Researcher: The target is the heat shock protein HspQ from Candidatus Marinimicrobia.

Target sequence: MAYKFKIGHVVHHQRYDYFGVIFHADEVCRAEDRWYYRNRTQPTRQQPWYNVLVDGGSETYVAEENLEFDRTGKRIVHPMLNQMFLSYHDGRYFEMSLN

Starting minibinder: NEVREKLAKMKKEKKISIEEIEEAAKLISENADDDDDDDGYDGYLDSEFYLLYKLIVKKSPLSKEEIKKILSKYFSKDIIERFIDNR

In silico complex, binder last:
């Protein structure tokens, strides 16, 4: 039920050692079975899954259990980052304010 | 990349037209076509789609239902439900 991470959080993938920024979240995995079973691992679908802009310019969809908060303060380089977010503060990027 | 340049241009504008919206949607959907079926997850479409939606909401007078109607011409029901409809 509760999400560990919020939109804009900088995260680190524990297994694959990459960094990224969350731009969307689902309460359960919404990927098709074909995609889910093609991956090297199959974390439970019954947890939050996150869309992540990966440092270096790719993106992925990742189970909550594979992510941790960034502890490094590393700058993320992604072409979509500055288009989707305006600012950065304390481990989190912030979207344009609608109000 | 052509899609990202289009989105960046639209972001700088104060308002965007339906014509611009459809041009961007067409570019995004065409780039995600056959190649993504073989490579597994098509994450590039997800971020580009989501940014387009946010720009439409901020820079056009279209209602959510009008936005969904326009985007459904180019994108599947699944991506629209994932990013536009609430959980």
């Amino acid at each position: 039920m509760a999400y560990k991470f919020k939109i804009g959080h900088v995260v680190h993938h524990q297994r694959y050692d990459y960094f990224g920024v969350i731009f969307h979240a689902d309460e359960v995995c919404r990927a098709e079975d074909r995609w889910y079973y093609r991956n090297r691992t199959q974390p439970t679908r019954q947890q939050p899954w996150y869309n992540v802009l990966v440092d270096g310019g790719s993106e992925t969809y990742v189970a909550e259990e594979n992510l941790e908060f960034d502890r490094t303060g590393k700058r993320i380089v992604h072409p979509m980052l500055n288009q989707m977010f305006l600012s950065y503060h304390d481990g989190r990027y912030f979207e344009m304010s609608l109000n | 990349n052509e899609v990202r340049e289009k989105l960046a241009k639209m972001k700088k504008e104060k308002k965007i037209s339906i014509e611009e919206i459809e041009e961007a949607a067409k570019l995004i959907s065409e780039n995600a076509d056959d190649d993504d079926d073989d490579d597994g997850y098509d994450g590039y479409l997800d971020s580009e789609f989501y940014l387009l939606y946010k720009l439409i909401v901020k820079k056009s007078p279209l209602s959510k239902e009008e936005i969904k109607k326009i985007l459904s011409k180019y994108f599947s029901k699944d991506i629209i439900e994932r990013f536009i409809d609430n959980r």

What is the site like?

Modeller: It spans target strands carrying Phe23, His24, Asn51 and Glu59, and a loop and helix carrying Met80 and Gln83. The binder's third helix lies centrally, flanked by its first and fifth. All structures and binding effects here are computed, not measured.

Researcher: Is changing the binder's Glu48 to Phe bad news for binding?

Modeller: Yes, very bad news, by prediction. Glu48, in the third helix, rests against target Met80. Aromatic rings often suit methionine, but this variant cannot be placed reliably on the target, perhaps because the ring is too bulky.

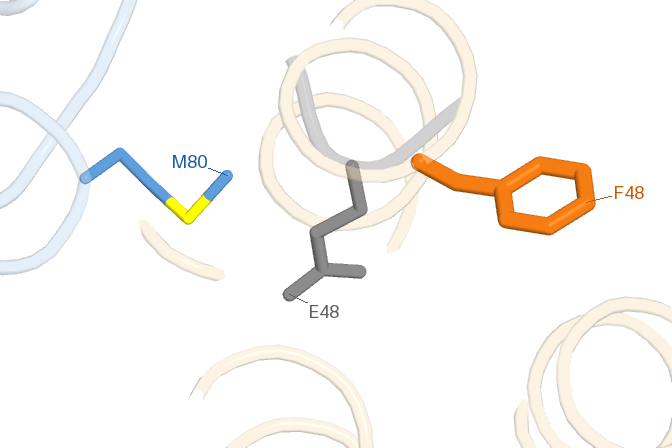
Glu48 to Phe near target Met80, overlaid on the earlier pose, with the old side chain gray, the new one orange and target residues blue. In every panel, a dashed line is a polar contact in that particular model; a bond that most other predictions lack is treated as absent in the text.

Researcher: Is the Lys11 to Glu variant going to bind worse?

Modeller: Yes, it is predicted to. From the first helix, Lys11 hydrogen-bonds to the backbone of target Asn82 and Gln83. Glutamate cannot donate to backbone carbonyls, which probably explains why it finds no lasting partner.

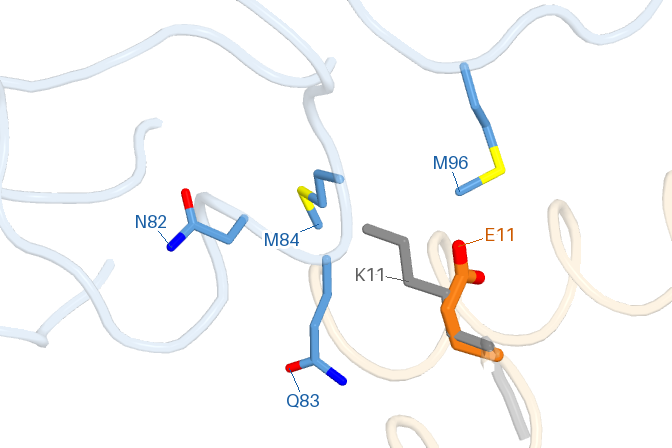
Lys11 to Glu, with target Asn82, Gln83, Met84 and Met96.

Researcher: How does a variant with Gly40 to Pro, Tyr41 to Gly and Tyr44 to Asp fare?

Modeller: Worse, in the prediction. All three are loop positions. Tyr41 lies against target Trp35, Thr60 and Tyr61 and hydrogen-bonds to target Asn51, whereas glycine only grazes Trp35. Pro40 settles against target Arg38, but Asp44 brings negative charge near target Glu59. The lost ring and the repulsion are both plausible, unseparated causes.

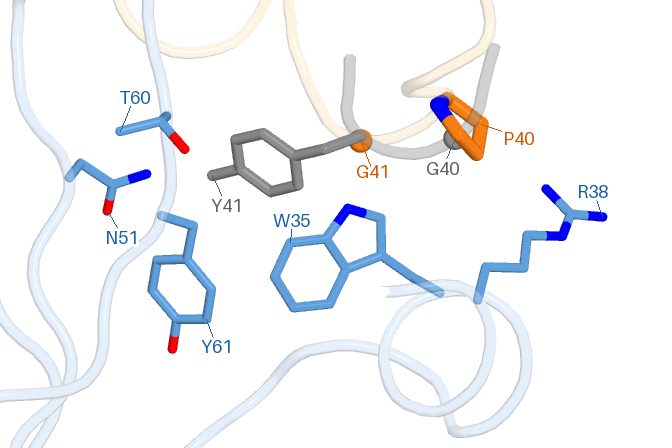
Tyr41 to Gly and Gly40 to Pro, with target Trp35, Arg38, Asn51, Thr60 and Tyr61.

Researcher: How would Tyr44 to Leu change the interaction?

Modeller: It is expected to strengthen it, so this variant becomes the working design. Neither residue touches the target consistently, and the contacts leave the gain unexplained.

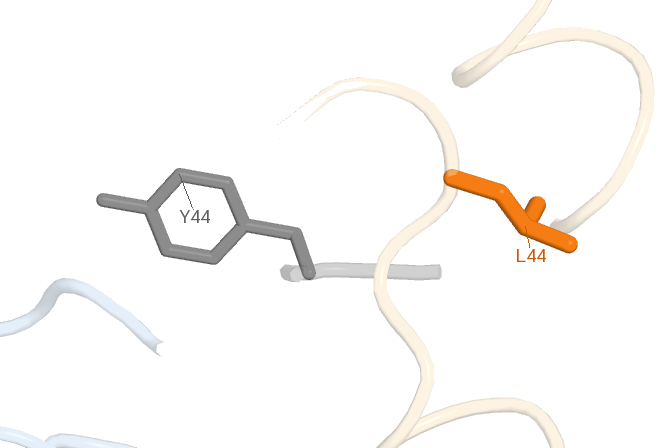
Tyr44 to Leu, the old binder overlaid on the new pose, with no target residue near enough to draw.

Researcher: What does Arg87 to Ser do to binding?

Modeller: Nothing notable is predicted, and Arg87 stays. In the working design this last residue only brushes target Ala25, so there seems little to lose when serine falls out of contact.

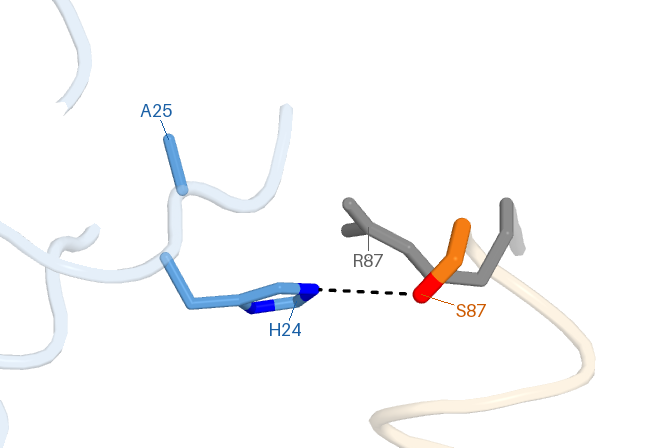
Arg87 to Ser, with target His24 and Ala25.

Researcher: Is Lys54 to Arg bad news?

Modeller: Yes, computed binding weakens. Both residues reach from the third helix to form a salt bridge with target Glu95, so the contacts don't explain it. Arginine's broader head may simply fit less well.

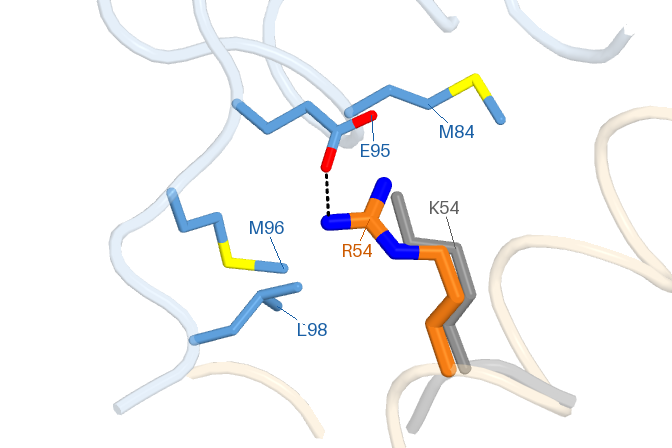
Lys54 to Arg, with target Met84, Glu95, Met96 and Leu98.

Researcher: Will the Glu48 to Asn variant bind worse?

Modeller: Yes, it is modelled as weaker, although asparagine still meets target Met80. Together with the phenylalanine result, this suggests that glutamate's charge or flexible reach matters.

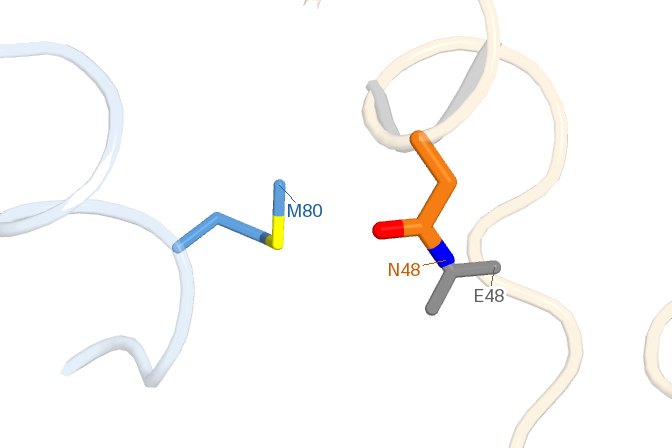
Glu48 to Asn, with target Met80.

Researcher: How do Arg4 to Pro, Arg82 to Glu and Asn86 to Ser fare together?

Modeller: Far worse by prediction, with no dependable bound arrangement. In the working design, Arg4 of the first helix contacts target Pro79, Met80 and Gln83. Arg82 of the fifth leans on target Arg30, which Asn86 skims from the tail. Proline could disturb the first helix, but no single substitution can be blamed.

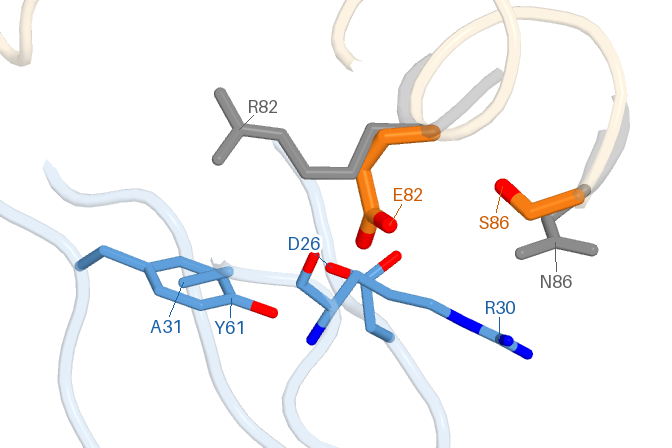
Arg82 to Glu and Asn86 to Ser, overlaid on the earlier pose, with target Asp26, Arg30, Ala31 and Tyr61.

Researcher: How would Arg82 to Pro alone change the interaction?

Modeller: It would weaken predicted binding greatly, again leaving the placement uncertain. Proline removes the side chain lying against target Arg30 and, lacking a backbone NH, may distort the fifth helix.

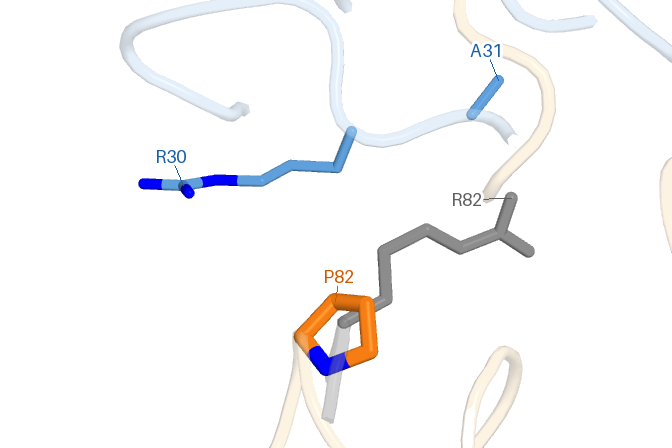
Arg82 to Pro, overlaid on the earlier pose, with target Arg30 and Ala31.

Researcher: What does Arg87 to Gln do?

Modeller: Computed binding holds steady, so it isn't kept. Glutamine lies against target His24 and hydrogen-bonds to it, yet gains nothing overall, perhaps because a mobile chain end holds contacts loosely.

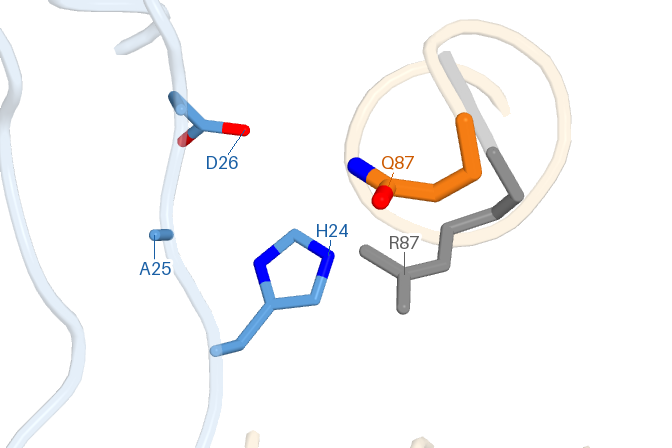
Arg87 to Gln, with target His24, Ala25 and Asp26.

Researcher: Is Arg4 to Val bad news?

Modeller: No, the prediction is good news, and Val4 joins Leu44 in the working design. Arginine's contact with target Met80 and its backbone hydrogen bond to target Gln83 go. Valine nestles against target Pro79 and Gln83, while binder Leu7 now reaches Met80. A compact nonpolar side chain may seat the first helix better.

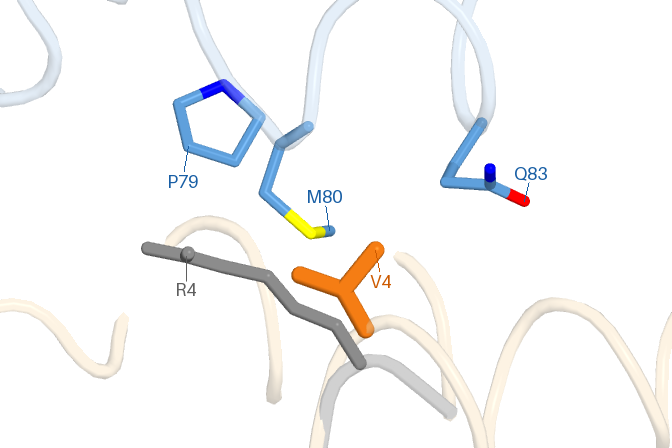
Arg4 to Val, with target Pro79, Met80 and Gln83.

Researcher: Is the Phe83 to Met variant going to bind worse?

Modeller: Yes, according to the model. Phe83, in the binder's fifth helix, spans target His24 and Asn51. Methionine keeps only His24, and binder Tyr50 loses target Phe23. The rigid ring probably fills this spot better.

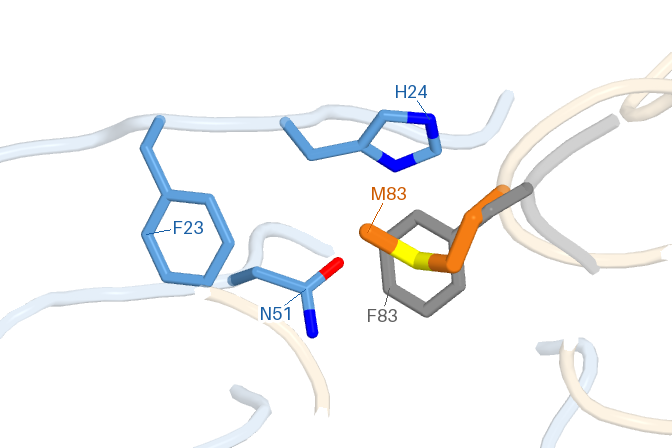
Phe83 to Met, with target Phe23, His24 and Asn51.

Researcher: How does Asn86 to Thr compare with the working design?

Modeller: About equally, as predicted, so it is left behind. Asn86 now lies against target Arg30, while threonine only skims Arg30 and His24. A new backbone hydrogen bond from binder Glu81 to Arg30 may compensate.

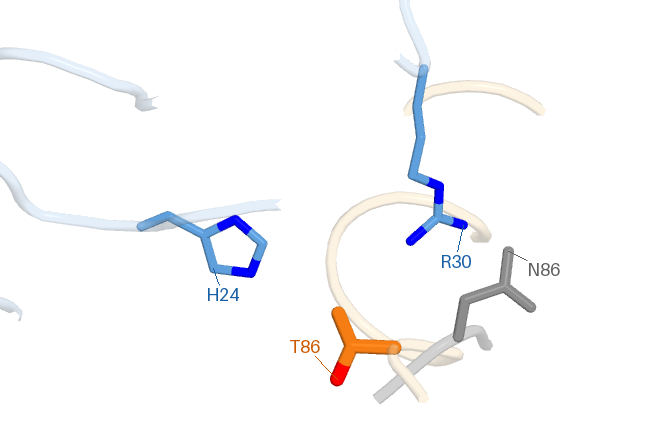
Asn86 to Thr, with target His24 and Arg30.

Researcher: How would Leu44 to Asn, Lys58 to Asn and Asn86 to Arg change the interaction?

Modeller: They are predicted to strengthen it, and all three enter the working design. Where Leu44 grazes target Glu59, Asn44 hydrogen-bonds to target His78 and the backbone of target Gly57. Binder Leu45 and Asp46 gain backbone hydrogen bonds to Glu59, though Asp46 loses target Asn51. Asn58, in the third helix, keeps lysine's contact with target Leu98, and Arg86 loosens the contact with target Arg30. The polar network is an appealing explanation, but no substitution is isolated.

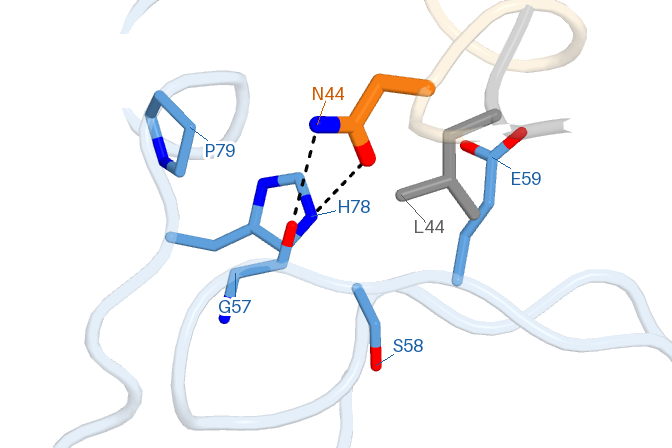
Leu44 to Asn, with target Gly57, Ser58, Glu59, His78 and Pro79.

Researcher: What do Asp36 to Lys, Asp38 to Glu and Asp39 to Thr do?

Modeller: They weaken predicted binding. None of these loop aspartates holds the target steadily. Lys36 and Glu38 merely brush target Trp35, and Thr39 stays unengaged. Binder Lys11 loses target Leu98 and binder Asp85 loses target Arg30, so the effect may be indirect.

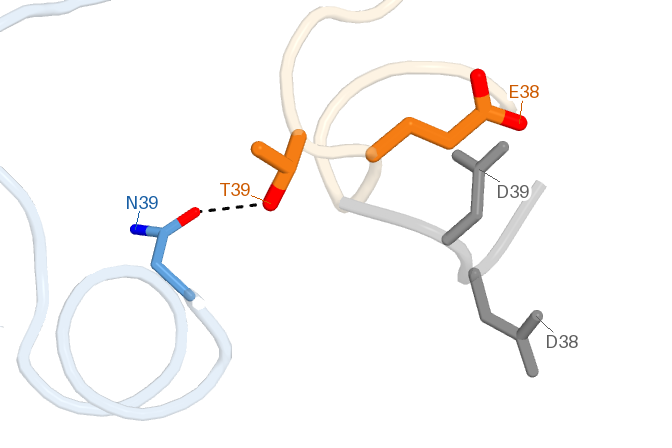
Asp38 to Glu and Asp39 to Thr, the old binder overlaid on the new pose, with target Asn39.

Researcher: Is Asp35 to Pro bad news?

Modeller: No, neither good nor bad by prediction, and Asp35 stays. Neither residue engages the target from this loop, which apparently accommodates proline.

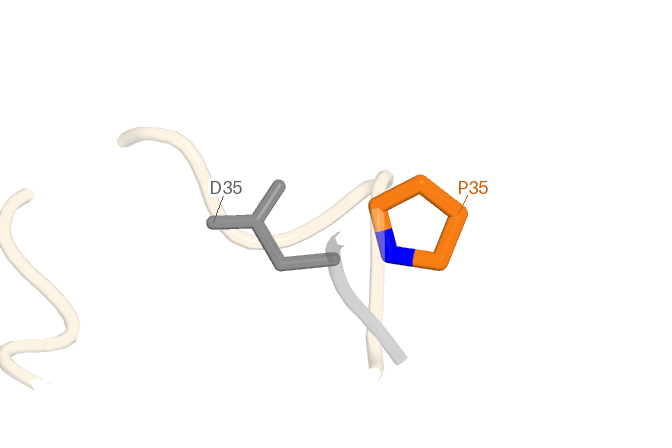
Asp35 to Pro, with no target residue near enough to draw.

Researcher: Which design is best overall?

Modeller: The one carrying Val4, Asn44, Asn58 and Arg86. It is predicted to bind far better than the start, with a confidently modelled interface.

Final sequence: NEVVEKLAKMKKEKKISIEEIEEAAKLISENADDDDDDDGYDGNLDSEFYLLYKLIVNKSPLSKEEIKKILSKYFSKDIIERFIDRR

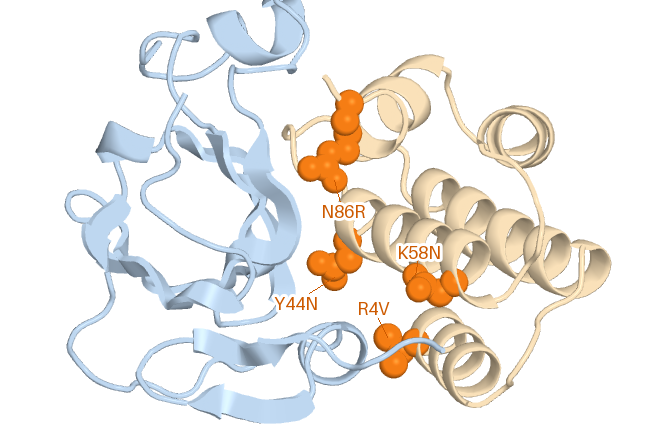
The final complex, target pale blue and binder pale orange, with side chains that differ from the start as orange spheres.

Researcher: What does this target want from a binder?

Modeller: The predictions favor a central helix whose Ser47, Glu48, Tyr50 and Leu51 cover target Phe23, His24, Met80 and Gln83, with Lys54 paired to target Glu95. On one flank they favor compact Val4 and a hydrogen-bond donor, Lys11, for the backbone of target Asn82 and Gln83. On the other, they favor aromatic Phe83 against target His24 and Asn51. Neutral, polar Asn44 appears to suit target Gly57 and His78, though it arrives with other changes.

They disfavor Pro82 in the fifth helix, Glu at 11, Phe or Asn at 48, Arg at 54 and Met at 83. The combined changes that strip Tyr41 or rework the acidic loop also look costly. Binder positions 35, 86 and 87 tolerate the single substitutions tried, without predicted benefit.